# Editing a minibinder against a Nudix hydrolase domain

The surface covered by the starting binder consisted mostly of loops, where prolines, alanines and a methionine lay among charged side chains. It belonged to a Nudix hydrolase domain-containing protein, and the binder was a helical chain of 68 residues.

Target: MSFGLHSKRKTCSRPSERTKNADDGTVNDMTTCDECNGWLNPALAADAAVRRGDTVLLIQRKHAPMAGAWALPGGFVDQGEDPVHAAVRELKEETGIDGHSPRLLMVMGDPKRDPRKHIVSVVYEITEDGTQNPVGGDDAADAKFWPIDTVLSGELELAGDHLEILTNWLQ

Starting binder: MDYEKLTFAQALFIAWMLAYNEKELKELSKEGAKILIEKMDEHAKKAGIVYEGEDREAYDTIKKHLAQ

Predicted complex (target, then binder):
């Protein structure tokens, strides 16, 4: 999910091609931007999976897309940034939690997981000391630890494919 | 798809996906569209939000489809 789409960094602008899709899966989809003549690569996001006992840390989205839904902390990887660093950075920015000892959990790479563009998300499990109270920041309206049972029951309104991520991680 | 089983946020996400896929939108039944709108209305109410941006565009797309 492209929750950090408003990053200051641009590789290529996304023009009025919201109806364009990769339905035929051709490898000849546009490889360079017709505006800037740069390479058109999938966008890369990093998500932070933080568990505290039988609870998990989620943020509530403030703005579109999917305003009001809950999601893992995360956002776009900056140009020149290691994805693992982006996960820790976004965790801090959105929740105030200092994370460490990241471990790769999974990659969410379905080209159609975001209808606007091809976004790959790398999900890291991140350890924290249990001493900080989360506070919603940046683009998050709220941040809190939710009981795993509540999250996995489908009771909580989750953005995008984040229920799939959480289910694969916690079951 | 069994739209009745969607959560409220899932209904919003599905509407968002359909807004970007005209072929699948055309296959959406009026009953499915009605259920999606009802769930999106409930999500906005529970979350205390008014749909804006891409969320509003998706909502309006489904409403227009339902009205035809």
């Amino acid at each position: 999910m492209s929750f950090g789409l408003h990053s200051k960094r641009k590789t290529c602008s996304r023009p009025s091609e919201r109806t364009k899709n990769a339905d035929d899966g051709t490898v000849n989809d546009m490889t360079t931007c017709d505006e800037c003549n740069g390479w058109l690569n999938p966008a890369l996001a990093a998500d932070a999976a933080v568990r505290r006992g039988d609870t998990v840390l989620l943020i509530q989205r403030k703005h579109a897309p999917m305003a009001g839904a809950w999601a893992l902390p995360g956002g776009f990887v900056d140009q020149g940034e290691d994805p693992v660093h982006a996960a820790v950075r976004e965790l801090k920015e959105e929740t105030g939690i200092d994370g460490h000892s990241p471990r790769l959990l999974m990659v969410m790479g379905d080209p159609k997981r975001d209808p606007r563009k091809h976004i790959v998300s790398v999900v890291y499990e991140i350890t924290e000391d249990g001493t900080q109270n989360p506070v919603g920041g940046d683009d998050a309206a709220d941040a809190k630890f939710w009981p795993i049972d509540t999250v996995l029951s489908g009771e909580l309104e989750l953005a995008g494919d984040h229920l799939e991520i959480l289910t694969n991680w916690l079951q | 798809m069994d739209y009745e089983k969607l959560t409220f946020a899932q209904a919003l996400f599905i509407a968002w996906m359909l807004a970007y896929n005209e072929k699948e939108l055309k296959e959406l039944s009026k009953e499915g569209a009605k259920i999606l709108i009802e769930k999106m209305d409930e999500h906005a109410k529970k979350a205390g939000i008014v749909y804006e941006g891409e969320d509003r565009e998706a909502y309006d797309t489904i409403k227009k489809h339902l009205a035809q």

All structures and outcomes described here were computed, and none was measured. Each mutant was made by editing the best binder so far, called the baseline, and was compared with it.

## 1. Glu52 to Ile

The Glu52 to Ile mutant was predicted to perform better than the baseline, and replaced it. Both side chains at this loop position only grazed the target's Ala64, so local contacts did not explain the gain. Elsewhere, binder Ala19 and Glu22 formed backbone hydrogen bonds with target Asn21 and Ala22, respectively, and binder Lys46 settled against target Glu157.

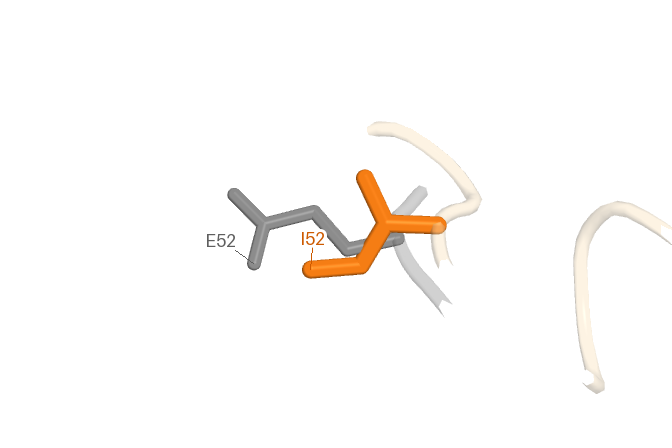
Glu52 to Ile, with the old side chain gray and the new one orange; target residues, blue in the close-ups, are too distant to appear here. Dashes in these pictures mark polar contacts in a single prediction; some don't hold up in repeat predictions, and the text doesn't count them.

## 2. Trp16 to Met

Changing Trp16 to Met was expected to compromise binding severely. On helix 1, the tryptophan had rested against target Pro65, Pro115 and Arg116; with methionine, the binder had no reliable placement. A thin, flexible chain probably could not replace a broad ring spanning two loops.

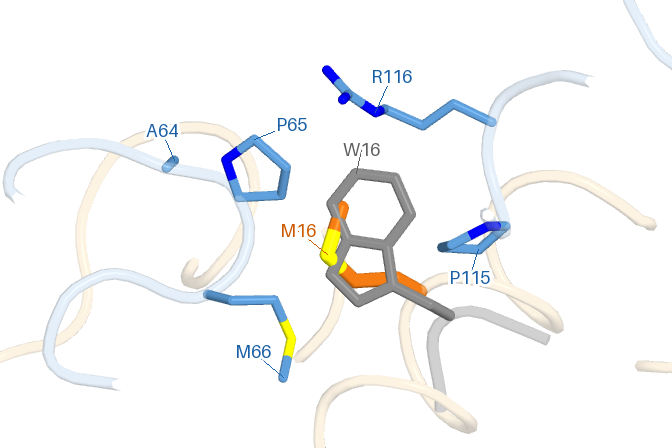
Trp16 to Met, with target Ala64, Pro65, Met66, Pro115 and Arg116.

## 3. Glu57 to Ala

The Glu57 to Ala mutant was a far worse binder than the baseline in the prediction. Glu57, on helix 4, had formed a salt bridge with target Lys20. Alanine offered no charge to pair, which may explain why the binding arrangement became uncertain.

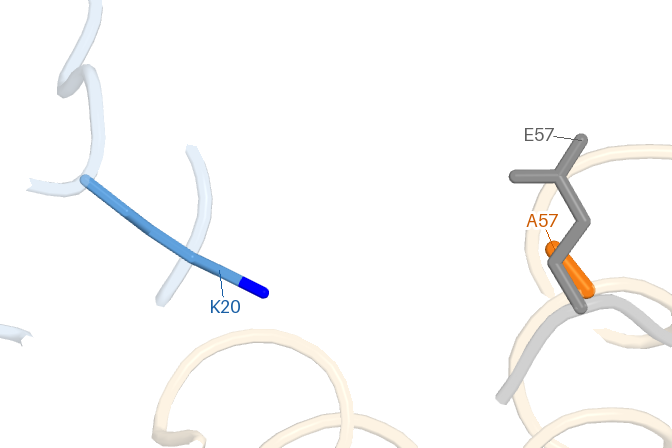
Glu57 to Ala, with target Lys20.

## 4. Glu54 to Asp

Glu54 to Asp was predicted to make the binder much less potent. This helix 4 glutamate had made salt bridges with target Lys20 and Arg116, and the mutant could not be placed with confidence. Aspartate kept the charge but was one carbon shorter, suggesting that reach mattered.

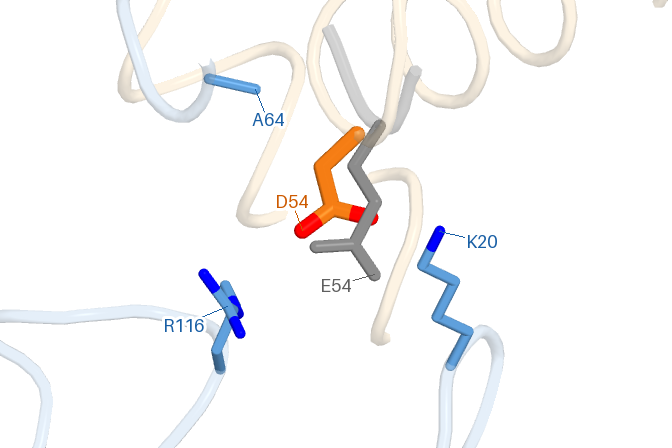
Glu54 to Asp, laid onto the baseline's pose, with target Lys20, Ala64 and Arg116.

## 5. Asn21 to Ala

With binder Asn21 changed to Ala, computed affinity was far lower. From the loop after helix 1, the asparagine had lain against target Asp24 and hydrogen-bonded to its backbone. No dependable complex emerged with alanine, perhaps because a methyl group could not supply that bond.

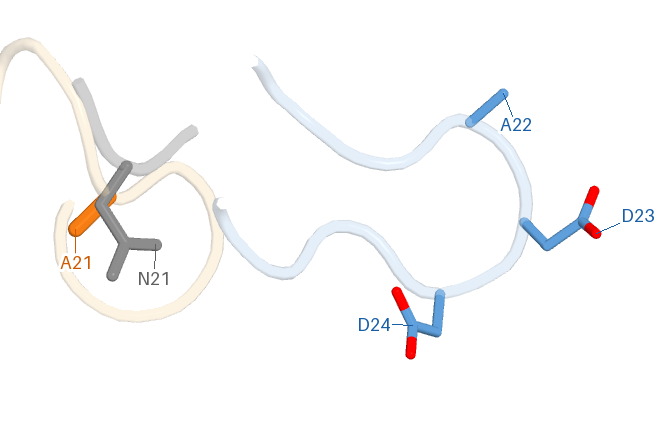
Binder Asn21 to Ala, with target Ala22, Asp23 and Asp24.

## 6. Ala9 to Ile

The Ala9 to Ile mutant was predicted to perform much worse than the baseline. Near the start of helix 1, Ala9 had touched target Glu157 and hydrogen-bonded to it through the binder's backbone. Isoleucine left the docking in doubt, plausibly because its bulk prevented so close an approach.

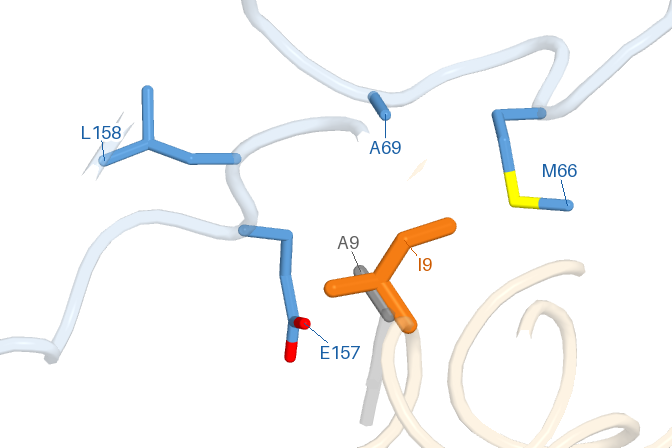
Ala9 to Ile, with target Met66, Ala69, Glu157 and Leu158.

## 7. Glu57 to Asp

Shortening Glu57 to Asp was expected to weaken binding greatly. The salt bridge to target Lys20 disappeared, and the aspartate found no lasting partner. Binder Ala19 also lost its backbone bond to target Asn21, and binder Tyr20 left target Arg18 and Thr19. Taken with the alanine mutant, this suggested that securing this target loop required both charge and length.

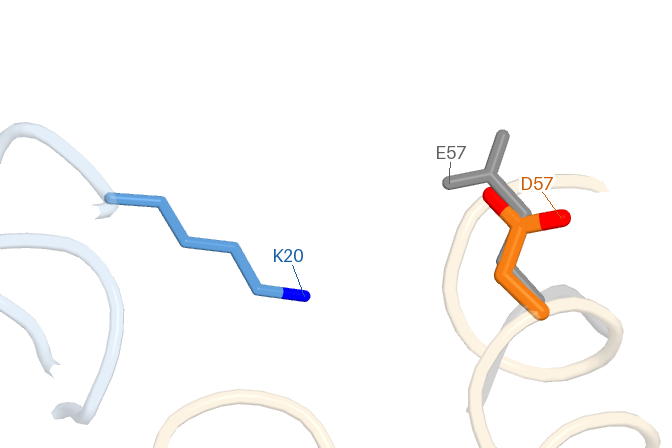
Glu57 to Asp, with target Lys20.

## 8. Ala9 to Asp and His43 to Ala

Ala9 to Asp with His43 to Ala gave a far poorer predicted binder. The first edit put a negative charge where alanine had met target Glu157. The second removed a helix 3 histidine that had hydrogen-bonded to the backbone of target Ala67 and covered Gly68 and Ala69. Either could have accounted for the lack of a credible pose.

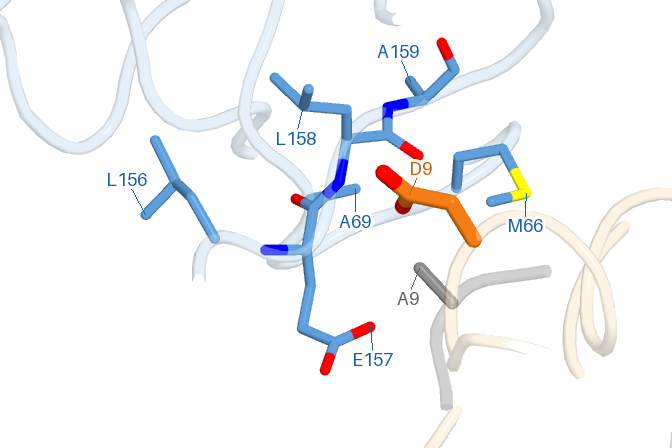
Ala9 to Asp, laid onto the baseline's pose, with target Met66, Ala69 and Leu156 through Ala159.

## 9. Ala19 to Ile and Glu22 to Asp

Together, Ala19 to Ile and Glu22 to Asp raised predicted potency, and the mutant became the baseline. On helix 1, Ile19 kept the backbone bond to target Asn21 and added packing against target Lys20, whose long hydrocarbon stem suits a nonpolar neighbor. On helix 2, Asp22 preserved the contacts with target Asn21 and Ala22, although it lay near the like-charged target Asp23.

Binder Trp16 also gained contact with target Met66 and Asp114, and binder Glu57 with Lys20 beyond their salt bridge. Neither edit could be credited separately.

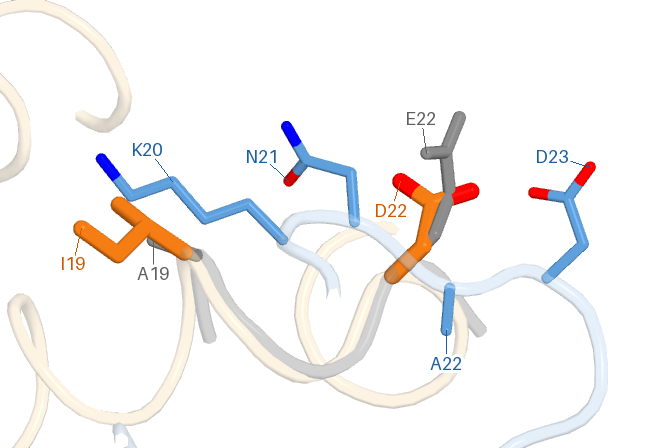
Ala19 to Ile and Glu22 to Asp, with target Lys20, Asn21, Ala22 and Asp23.

## 10. Met17 to Ala

Modelled affinity was higher with Met17 changed to Ala, and this edit was carried into the baseline. The smaller helix 1 residue still touched target Pro115, and binder Phe13 now reached that proline too. Trimming the methionine may have let the aromatic ring move closer.

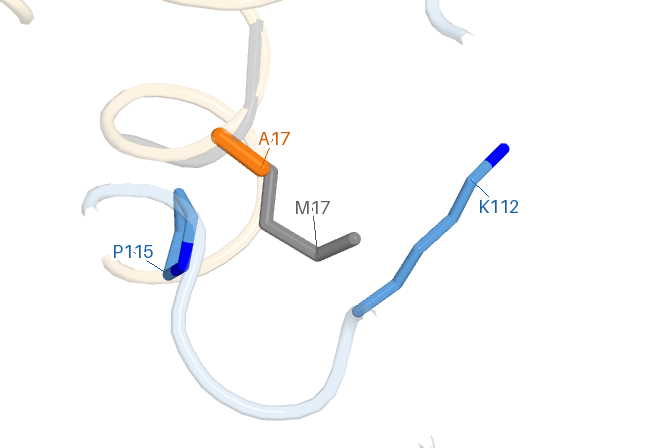
Met17 to Ala, with target Lys112 and Pro115.

## 11. Ile49 to Glu and Asp55 to Glu

The mutant combining Ile49 to Glu and Asp55 to Glu was predicted to fall far below the baseline. Ile49, in a loop, had given target Ala67 a nonpolar partner. Asp55, on helix 4, had nestled against target Ala64 and Pro65 while hydrogen-bonding to the backbone of Met66 and Ala67. The mutant had no convincing fit, possibly because of the new charge, the longer acid, or both.

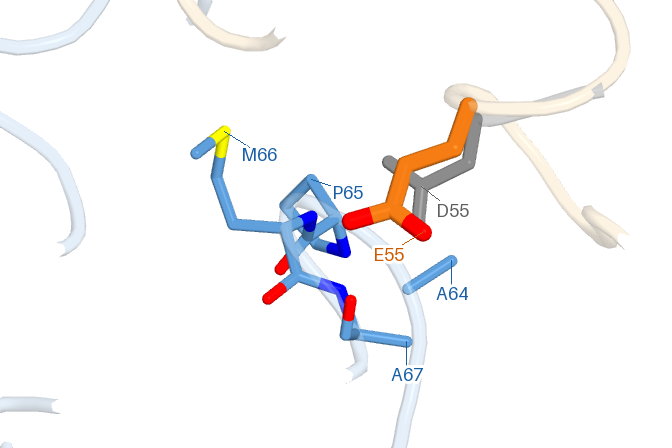
Asp55 to Glu, laid onto the baseline's pose, with target Ala64 through Ala67.

## 12. Phe8 to Asp

Replacing Phe8 with Asp was expected to impair binding badly. This helix 1 position kept its backbone hydrogen bond to target Glu157, but packing by the ring gave way to two neighboring negative charges. Binder Lys46 also lost its packing on Glu157 and its bond to the backbone of target Glu155. Lost packing and repulsion probably both contributed.

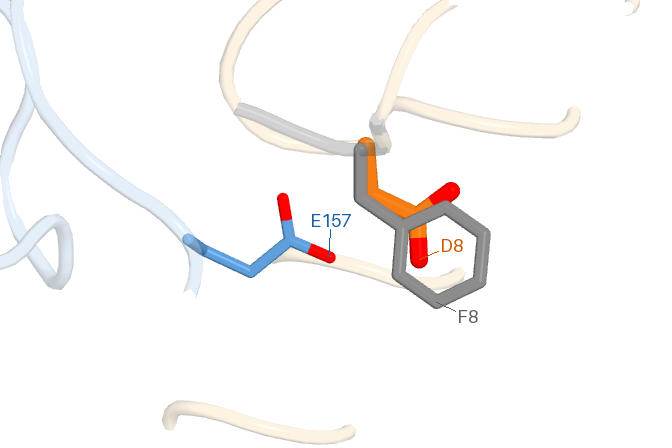
Phe8 to Asp, with target Glu157.

## 13. Ala9 to Val

The Ala9 to Val mutant was computed to be a much weaker binder. Valine retained the contacts with target Glu157 and also touched Ala69. However, binder Phe8 stopped packing on Glu157, His43 left Ala69, and Lys46 lost its bond to the backbone of target Glu155. As with isoleucine, the position seemed too tight for a larger side chain.

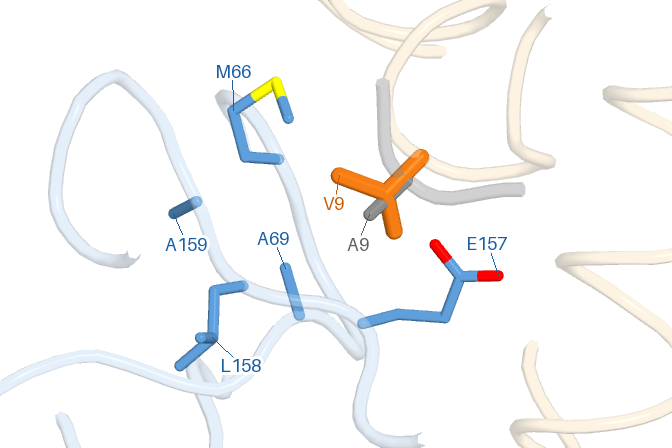
Ala9 to Val, with target Met66, Ala69, Glu157, Leu158 and Ala159.

## 14. Thr7 to Ile and Asp22 to Glu

Thr7 to Ile with Asp22 to Glu sharply reduced predicted potency, and the binder's position became uncertain. Isoleucine lacked the hydroxyl with which Thr7, just before helix 1, could hydrogen-bond to target Glu157. Asp22 had contacted target Asn21 and Ala22, but so had glutamate in an earlier baseline. Suspicion therefore fell on the Thr7 edit, though it was not tested alone.

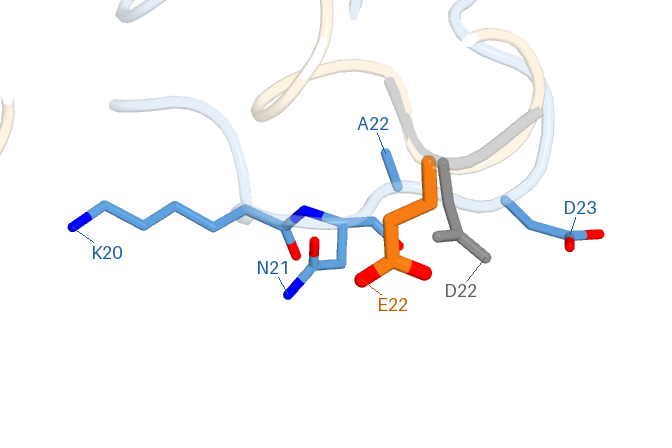
Asp22 to Glu, laid onto the baseline's pose, with target Lys20 through Asp23.

## 15. Asp55 to Met

Predicted affinity was far lower for Asp55 to Met, and no trustworthy complex was obtained. Methionine could not reproduce the carboxylate's hydrogen bonds to the backbone of target Met66 and Ala67. A short, polar side chain appeared to suit this site, consistent with the earlier double mutant carrying Glu55.

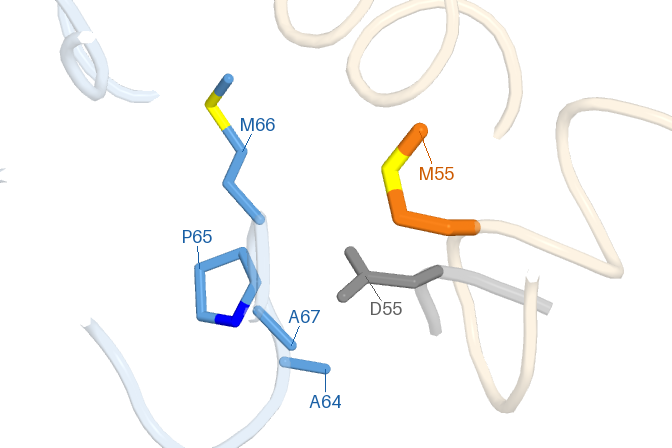
Asp55 to Met, with target Ala64 through Ala67.

## 16. Phe8 to Asn and Ala47 to Asn

The mutant with Phe8 to Asn and Ala47 to Asn was predicted to perform worse than the baseline. Asn8 touched and hydrogen-bonded to target Glu157, while Asn47, on helix 3, stayed against target Gly68 and added a bond to Gln60. Binder His43 gained a bond to Glu157, and binder Glu54 leaned on target Arg116.

However, binder Thr7 and Ala9 lost their bonds to Glu157, as did Lys46 to the backbone of target Glu155. The new bonds apparently did not compensate, although the two edits' effects could not be separated.

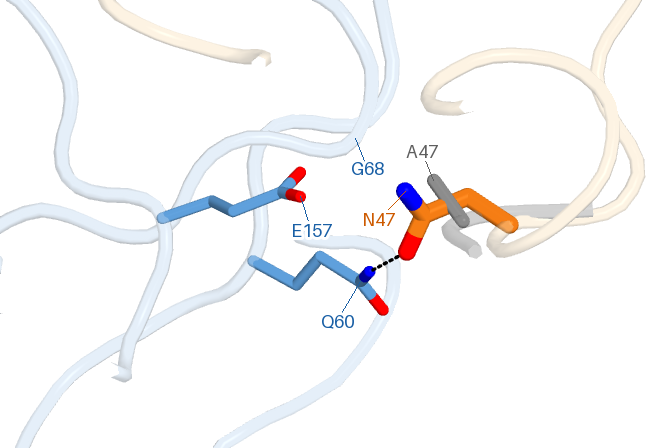
Ala47 to Asn, with target Gln60, Gly68 and Glu157.

## 17. Phe13 to Ser and Glu57 to Gln

Making both Phe13 to Ser and Glu57 to Gln was expected to damage binding heavily. Serine removed a helix 1 ring that had covered target Met66, Pro115 and Gly160. Glutamine kept the length of Glu57 but not the charge for its salt bridge to target Lys20. Either loss might explain why the mutant could not be docked reliably.

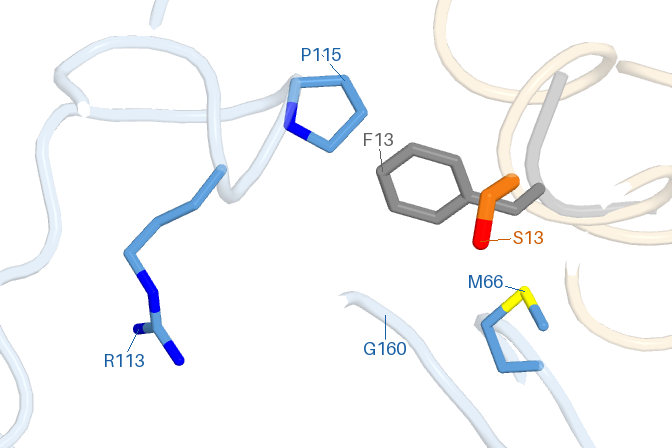
Phe13 to Ser, laid onto the baseline's pose, with target Met66, Arg113, Pro115 and Gly160.

## 18. Gln10 to Leu and Glu54 to Asp

Gln10 to Leu with Glu54 to Asp produced a much worse predicted binder, with no well-defined placement. Gln10, on helix 1, had only brushed target Leu163, whereas Glu54 had formed a salt bridge with target Lys20. Shortening Glu54 had been very costly on its own, so it was the likelier cause; the effect of leucine remained unknown.

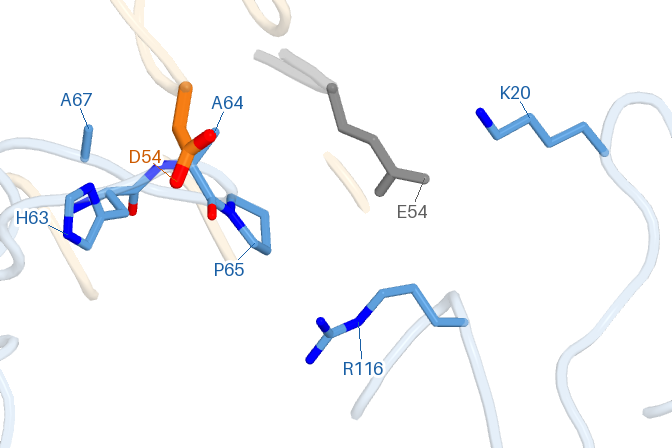
Glu54 to Asp, laid onto the baseline's pose, with target Lys20, His63, Ala64, Pro65, Ala67 and Arg116.

## The resulting design

The best design was mutant 10, carrying Glu52 to Ile, Ala19 to Ile, Glu22 to Asp and Met17 to Ala. It was predicted to bind far better than the starting binder, with a confidently modelled interface.

Final binder: MDYEKLTFAQALFIAWALIYNDKELKELSKEGAKILIEKMDEHAKKAGIVYIGEDREAYDTIKKHLAQ

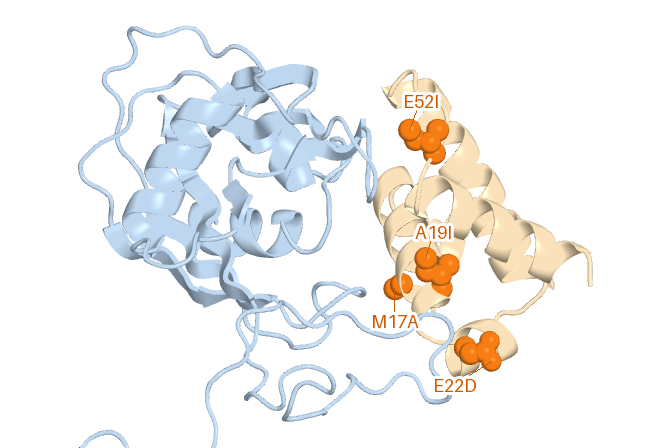
The final complex, with the target pale blue, the binder pale orange and side chains that differ from the start as orange spheres.

## What this target wants from a binder

Over target Pro65, Met66 and Pro115, the predictions favored the broad ring of binder Trp16 and a small residue at position 17, probably supported by Phe13. Along the target backbone at Met66 and Ala67, they favored the short carboxylate of binder Asp55. Binder His43 and Ile49 also met Ala67, but were changed only alongside other residues.

Near target Lys20, they favored full-length glutamates at binder positions 54 and 57, and Ile19 with Asp22 as a pair. Binder Asn21, along the same target loop, was preferred to alanine. Around target Glu157, they favored binder Phe8 and a small Ala9, with Thr7 and Lys46 as polar partners.

The predictions argued against enlarging binder position 9, placing an acid at position 8, shortening either glutamate, or putting methionine in place of Trp16 or Asp55. New contacts were no guarantee of predicted improvement when established ones were lost.